Substitutions in a minibinder against HypA

A methionine, flanked by a proline and a phenylalanine, lay in a loop of the binding site on hydrogenase maturation factor HypA from a Marinimicrobia bacterium. The site also took in nearby helices and strands, and a 64-residue minibinder faced it with three strands of its own. All structures and binding effects described here were computed, not observed in experiments.

Target sequence: MHELTIAQNIISIVEEEVAKQSNSGTVKKIFFKAGKMHAIIPESLQFGFKVLKKESRIVDKATLEIDEIPLRIKCKRCGLEKNIEEPMFYCSKCNSFDIEIISGMDMFVESIEYEDEIDKEEGEDTV

Starting binder: GKKIKIYPNYLIFKEVNGKYVVNLTYRIEEDGKIRADYIQVVEDSEEEAKEIYEFLKEEFKKLQ

In silico complex, binder last:
């Protein structure tokens, strides 16, 4: 059920951001980044988003773009950096378990694209 | 609220160069904010690592 909760959180975050910007426009596109550690299923998240967005006048017509951030580590002992596919934190070069996770833990709305005034005319070009 | 919810993602057991590694990844939701985190344990004994694996498996079933 995680993807539906994530979809709700995305919508809430976007609504808060729109309120802070004092923007009267509606949202056209949401750019969402999710670290590999979250194990997000994009199709499930898209479905949850399509369902939940209908209740928000701010995002009801928005699209959601989902990008995965790779899980990347750095060995604190030898300095090796690499992307890993499995959350087993050890250095493949020196066998140290003293690992720094550089990326892949975060999840956030990267940016929001707003509707232009011209695009608000009900599918009719007025200009 | 003050509610904290924990959602386990993966529980992995693996031998790495003579060590036995257990890794649990999970998601935490607190006050509407979501983050990922993990527990990784490295043991010299396969039996001890398996005990830790089974303990984590049972504890996170209780959180579902």
């Amino acid at each position: 059920m995680h993807e539906l909760t994530i979809a709700q959180n995305i919508i809430s975050i976007v609504e808060e951001e729109v309120a802070k910007q004092s923007n009267s426009g509606t949202v056209k596109k949401i750019f969402f980044k999710a670290g590999k550690m979250h194990a997000i299923i994009p199709e499930s998240l898209q479905f949850g988003f399509k369902v939940l967005k209908k209740e928000s006048r701010i995002v009801d017509k928005a699209t959601l773009e989902i990008d995965e951030i790779p899980l990347r580590i750095k060995c604190k002992r030898c300095g090796l950096e690499k992307n890993i596919e499995e959350p087993m934190f050890y250095c493949s070069k020196c066998n140290s378990f003293d690992i720094e996770i550089i990326s892949g833990m975060d999840m956030f709305v990267e940016s929001i694209e707003y509707e232009d005034e011209i695009d608000k005319e009900e599918g009719e070009d007025t200009v | 609220g003050k509610k904290i919810k924990i959602y386990p993602n993966y529980l992995i057991f693996k031998e790495v160069n003579g060590k036995y590694v257990v890794n649990l990844t999970y998601r935490i939701e607190e006050d509407g904010k979501i983050r990922a985190d993990y527990i990784q344990v490295v043991e010299d004994s396969e039996e001890e690592a398996k005990e830790i694996y089974e303990f984590l498996k049972e504890e996170f079933k209780k959180l579902q």

Every substitution was in the binder, and each step was made from, and compared with, the best design so far.

Step 1 combined Lys14→Gln, Lys19→Met and Gly32→Ser. Lys14 had formed a salt bridge with the target's Glu86 and leaned on its Met88, Lys19 had rested on target Phe97, and Gly32 had grazed target Asn9. The variant scored below the start and was dropped. Gln14 and Met19 kept the nonpolar contacts, but the salt bridge disappeared, as did the hydrogen bond from binder Asn23 to the backbone of target Pro87. These polar losses may have mattered together.

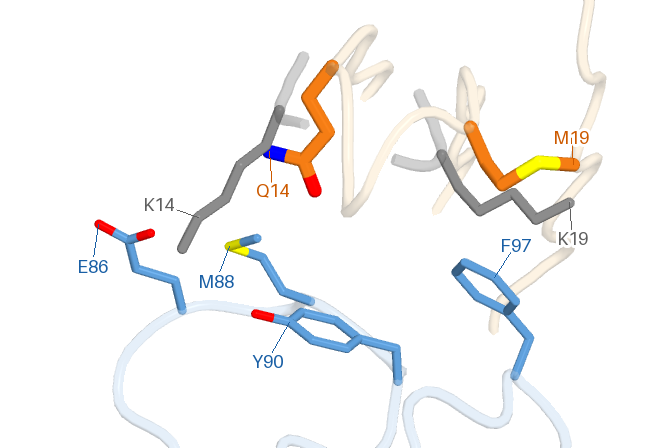
Lys14→Gln and Lys19→Met near target Glu86, Met88, Tyr90 and Phe97, with old side chains in gray, new ones in orange and target residues in blue. Throughout, dashed lines are the polar contacts of just the one model drawn; the discussion ignores those that don't recur across predictions.

Step 2 made Asn9→Leu on the first strand, where the asparagine had hydrogen-bonded to the backbone of target Met37. Predicted binding improved, and Leu9 was carried forward. The leucine only brushed the target's Met37 and His38, but binder Tyr10 now lay against Met37 and binder Arg27 gained a hydrogen bond to His38. The benefit probably came through these neighbours settling differently.

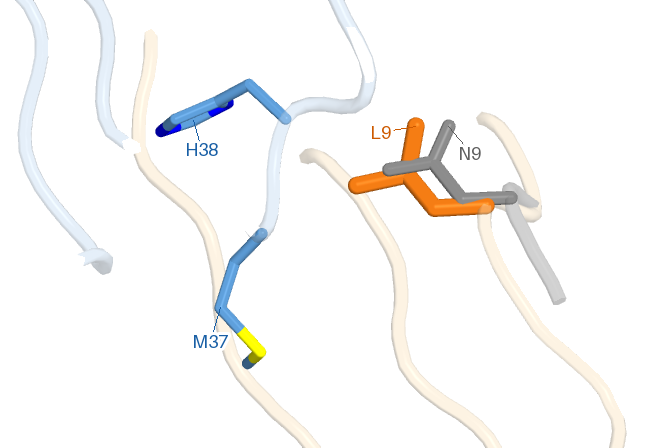
Asn9→Leu beside target Met37 and His38.

Step 3 tried Val21→Leu, Asn23→Phe and Gly32→Gln. Val21 had touched the target's Met88 and Phe97, Asn23 had bonded to its Pro87 backbone, and the Gly32 backbone had bonded to its Asn9. This design scored far below the best so far. Phe23 spread over target Pro87, Met88 and Phe89 but could not supply the hydrogen bond, and Gln32 bonded to target Glu16 instead. Binder Leu21 and Ile12 both lost Met88, suggesting that the added bulk disturbed the fit against the loop.

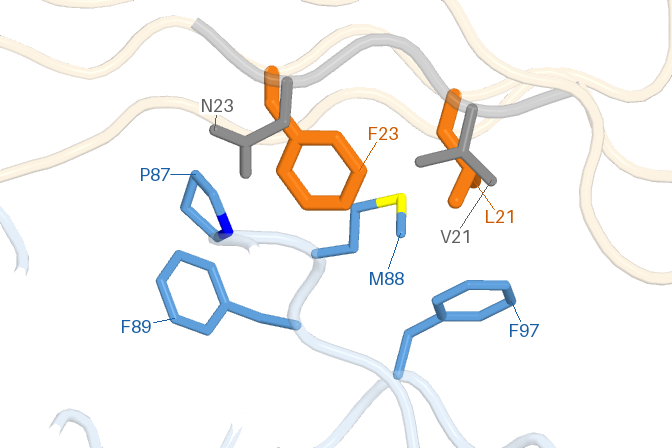
Asn23→Phe and Val21→Leu with target Pro87, Met88, Phe89 and Phe97.

In step 4, Val42→Ile enlarged a third-strand residue that sat against target Phe97. Predicted binding was essentially unchanged, so valine stayed. Isoleucine met the same ring, and its extra carbon apparently added nothing useful.

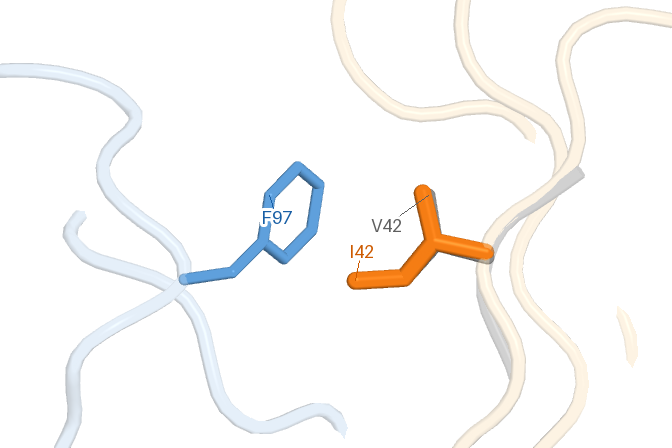
Val42→Ile next to target Phe97.

Step 5 brought together Leu9→Phe, Ile12→Leu and Ile34→Arg. Leu9 had lightly touched the target's Met37 and His38, Ile12 had covered its Glu86, Pro87 and Met88, and Ile34 had lain against its Asn9 and Met107. Predicted binding was greatly reduced. Phe9 found no lasting partner, Leu12 lost Glu86, and Arg34 left Met107 for the target's His2 and Thr5. A charged side chain plausibly suited the methionine surface poorly, though it was not tested alone.

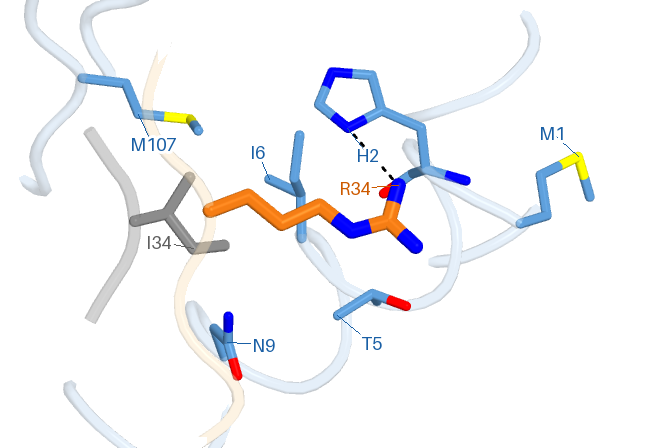
Ile34→Arg among target His2, Thr5, Asn9 and Met107.

Step 6 introduced Val16→Gln, Tyr38→Gly and Gln40→His. Val16 had contacted the target's Tyr90 and Phe97, Tyr38 its Phe89 and Ile101, and Gln40 had both lain against Phe89 and bonded to its backbone. The result scored far below the best design so far, and the binder could not be placed reliably. Glycine removed a large aromatic surface and generally destabilizes strands, making it a reasonable suspect, but no new contacts could be trusted.

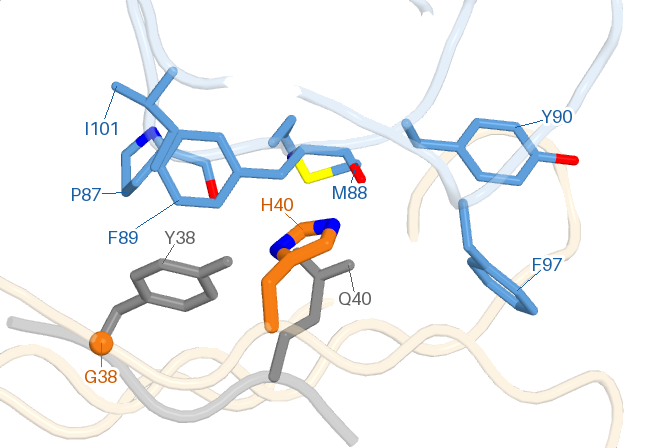
Gln40→His and Tyr38→Gly near target Phe89, Tyr90 and Ile101.

Step 7 paired Val16→Arg and Asn17→Thr with Ala36→Val. Val16 had sat on the target's Tyr90 and Phe97, Asn17 had hydrogen-bonded to its Asn95, and Ala36 had touched its His38 and Met105. Predicted binding fell steeply, again without a dependable pose. As in step 6, a polar residue had replaced the valine facing two aromatic rings, hinting that position 16 needed a hydrophobic side chain.

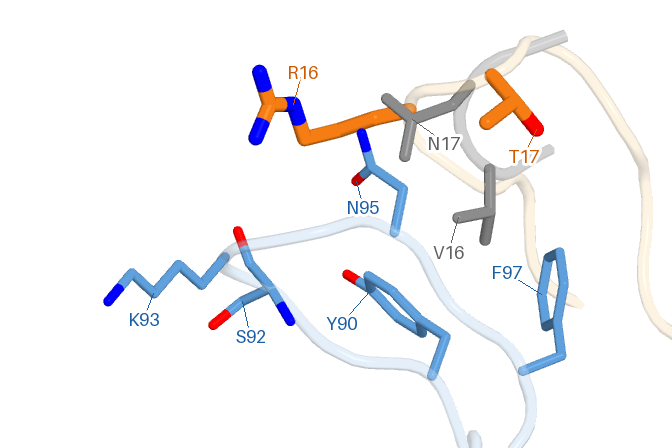
Val16→Arg and Asn17→Thr, laid onto the earlier design's pose, near target Tyr90, Asn95 and Phe97.

Step 8 tested Tyr7→Phe, Leu9→Gln and Val42→Tyr. Tyr7 had rested on target His2, Leu9 at the edge of target Met37 and His38, and Val42 on target Phe97. The variant scored far below the best design so far. Gln9 and Tyr42 kept roughly the old partners, but Phe7 left His2, and binder Tyr10 lost the target's Met37 and Pro87. This end of the first strand seemed to have loosened.

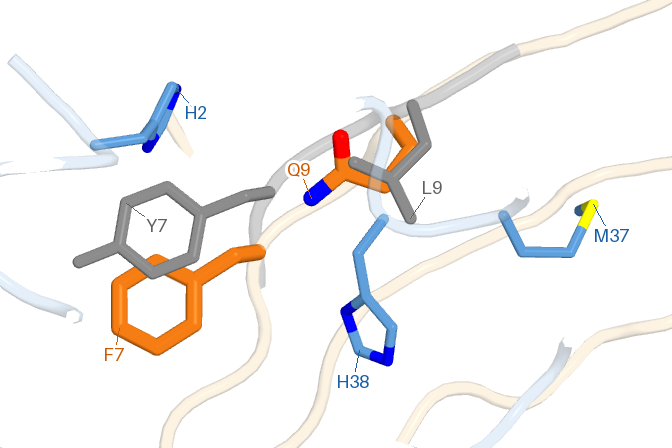
Leu9→Gln and Tyr7→Phe with target His2, Met37 and His38.

Step 9 took Ile12→Leu alone, at the position covering the target's Glu86, Pro87 and Met88. Predicted binding held about level, and the substitution was not kept. Leucine reached the same residues, while binder Lys14 exchanged its salt bridge with Glu86 for a hydrogen bond to target Tyr90. The salt bridge thus appeared replaceable, and Leu12 by itself was unlikely to explain step 5.

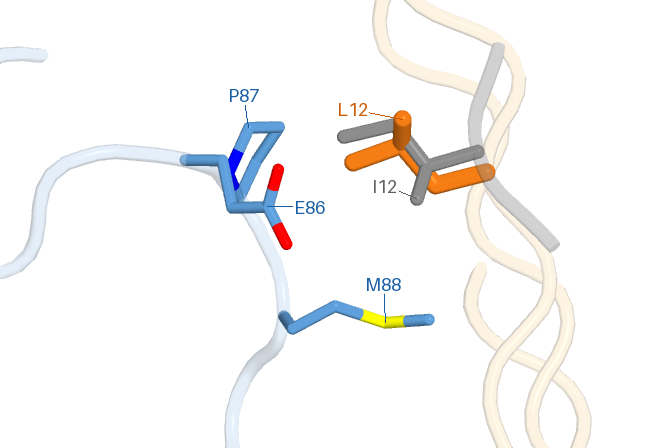
Ile12→Leu against target Glu86, Pro87 and Met88.

Step 10 combined Val16→Ile, Arg27→Glu and Ala36→Val. Val16 had touched the target's Tyr90 and Phe97, Arg27 had hydrogen-bonded to its His38, and Ala36 had contacted His38 and target Met105. This design scored above the best so far, and all three substitutions were carried forward. Ile16 additionally reached target Met88, Glu27 bonded to both target histidines, His2 and His38, and binder Val36 and Tyr38 picked up target Met37. A carboxylate can accept hydrogen bonds from histidines, and branched hydrophobic residues suit both strands and methionine surfaces, so any of the three could have helped. Val36 was evidently tolerated, at least here, despite its presence in step 7.

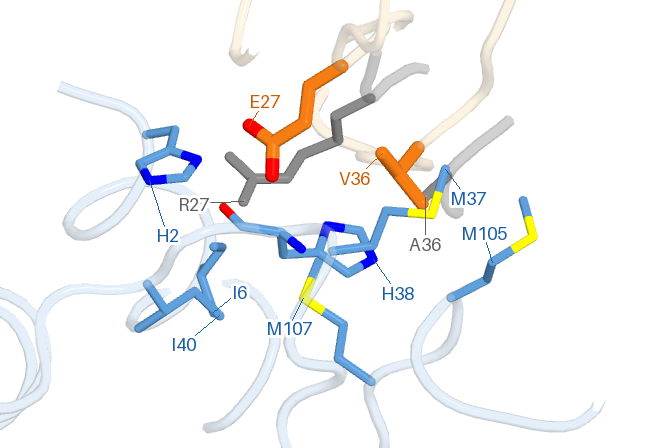
Arg27→Glu and Ala36→Val with target His2, Met37, His38 and Met105.

In step 11, Lys19→Arg altered a residue lying on target Phe97. The variant scored about level with the best design so far, and lysine was retained. Arginine kept that contact, presumably because either long, positively charged side chain could lie along the ring.

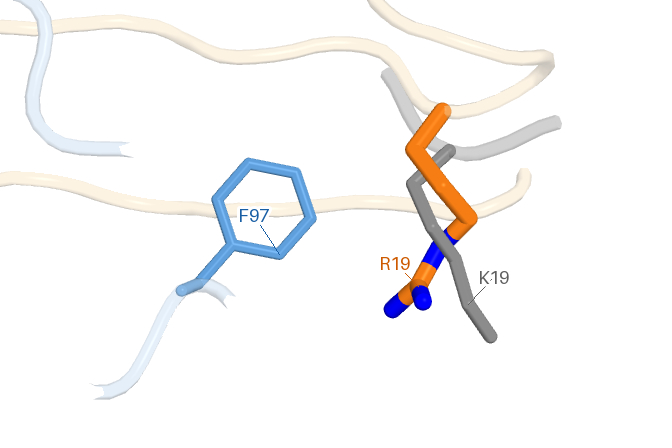
Lys19→Arg beside target Phe97.

Step 12 made Leu9→Met, Tyr10→Pro and Lys14→Ile. Leu9 had been touching target His38 and Tyr10 target Pro87, while Lys14 had its salt bridge to target Glu86 and its contact with target Met88. Predicted binding dropped sharply. Met9 added target Ala39, but Pro10 had no stable contact, Ile14 kept only Met88, and binder Ile12 lost Glu86 and Pro87. Proline lacks the backbone NH used in strand pairing and may have distorted the first strand.

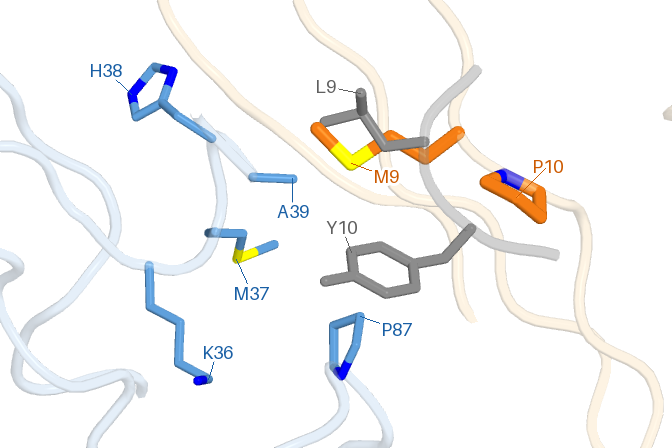
Leu9→Met and Tyr10→Pro near target His38, Ala39 and Pro87.

Step 13 joined Ile12→Leu, Thr25→Val and Glu27→Arg. Ile12 had covered the target's Glu86 through Met88, Thr25 had touched its Met37 and Pro87, and Glu27 had linked its His2 and His38. The design scored below the best so far. Leu12 and Val25 preserved their contacts, whereas Arg27 bonded only to the His38 backbone. Losing the link between the histidines was the likeliest cause, although an effect of Val25 could not be excluded.

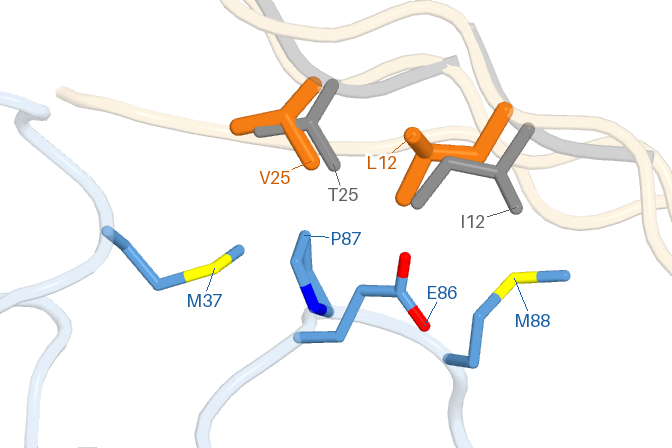
Ile12→Leu and Thr25→Val with target Met37, Glu86, Pro87 and Met88.

Step 14 tried Val21→Glu, Ile34→Trp and Tyr38→His. Val21 had met the target's Met88 and Phe97, Ile34 its Thr5, Ile6 and Met107, and Tyr38 its Met37, Phe89 and Ile101. Predicted binding was much reduced, and no credible complex emerged. These largely nonpolar patches had received a charge, a very bulky ring and a smaller polar ring, any of which might have spoiled the fit.

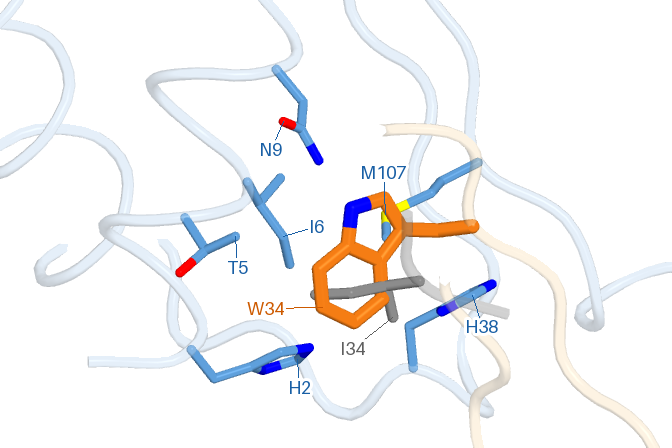
Ile34→Trp among target Thr5, Ile6, Asn9 and Met107.

In step 15, Asn23→Gly removed the side chain that hydrogen-bonded to the backbone of target Pro87. The variant scored below the best design so far. Glycine made no lasting contact with the target. This single substitution supported a real role for the asparagine, through its hydrogen bond, a stiffer strand than glycine allows, or both.

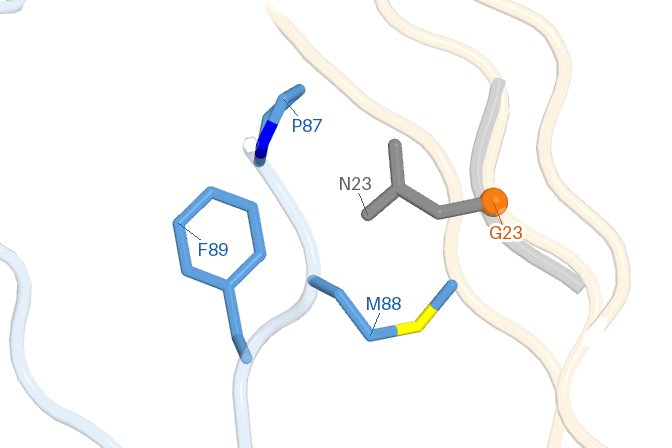
Asn23→Gly near target Pro87, Met88 and Phe89.

Step 16 made Glu29→Asn, at a residue that only skimmed target Thr5. Predicted binding was effectively the same, and glutamate stayed. Asn29 was just as peripheral, so the charge there probably mattered little, and a new contact between binder Leu9 and target His2 brought no evident gain.

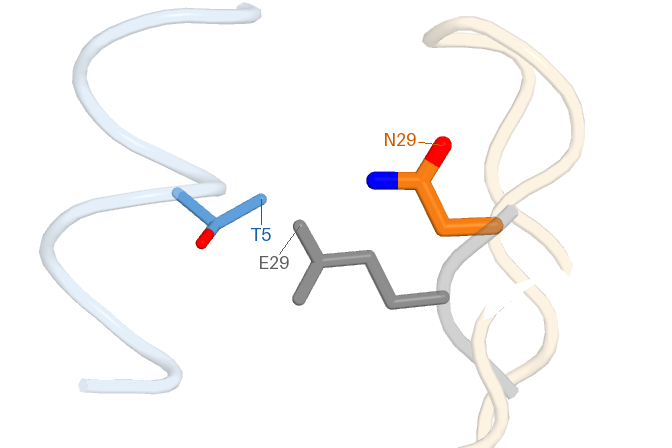
Glu29→Asn next to target Thr5.

Step 17 combined Ile12→Leu, Asn17→Gly and Val21→Ala. Ile12 had lain over the target's Glu86, Pro87 and Met88, Asn17 against its Asn95, and Val21 against its Met88 and Phe97. Predicted binding improved, and all three were kept. Leu12 held the same partners, Gly17 hardly touched Asn95, and Ala21 retained only Met88. Binder Ile16 moved from Met88 to Asn95, and binder Lys14 again gave up Glu86 for target Tyr90. Since Leu12 alone had been neutral, the smaller residues at 17 and 21 may have let the binder settle against the loop, though the contacts did not clearly explain the gain.

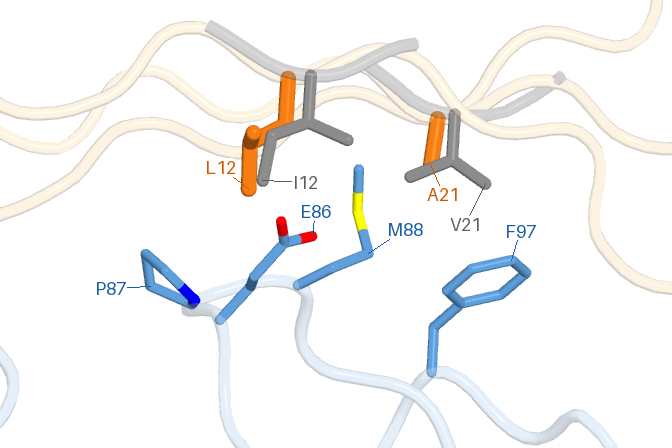
Ile12→Leu and Val21→Ala with target Glu86, Pro87, Met88 and Phe97.

The design from step 17 was the best overall, scoring far above the start with a confidently predicted interface. It carried Asn9→Leu, Ile12→Leu, Val16→Ile, Asn17→Gly, Val21→Ala, Arg27→Glu and Ala36→Val.

Final binder: GKKIKIYPLYLLFKEIGGKYAVNLTYEIEEDGKIRVDYIQVVEDSEEEAKEIYEFLKEEFKKLQ

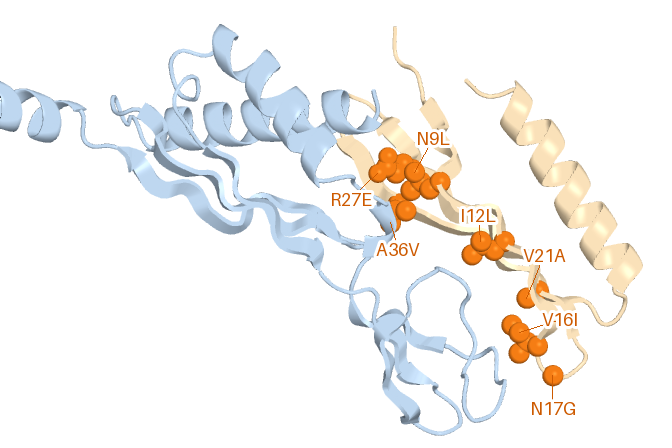
The final complex, with the target in pale blue, the binder in pale orange and the side chains that differ from the start as orange spheres.

Taken together, the predictions favored a binder that covered the target's Pro87 to Tyr90 stretch and Phe97 with modest hydrophobic side chains: leucine or isoleucine at binder position 12, isoleucine at 16, a small residue at 21, and valine or isoleucine at 42. On the target's Met37, Phe89, Ile101, Met105 and Met107, they favored the binder's Ile34, Val36 and Tyr38. The preferred polar anchors were Asn23 and Gln40, bonded to the target's loop backbone, Glu27 between its histidines, and Lys14 reaching its Glu86 or Tyr90. Leucine did better than asparagine at binder position 9, glycine accompanied a gain at loop position 17, and the swaps at 19 and 29 made little difference.

The predictions disfavored glycine or proline in the contacting strands, polar or charged replacements at 16, 21 and 34, and large rings at 9, 23 and 34. Most of those warnings came from combined substitutions, so they applied more firmly to the combinations than to any single residue.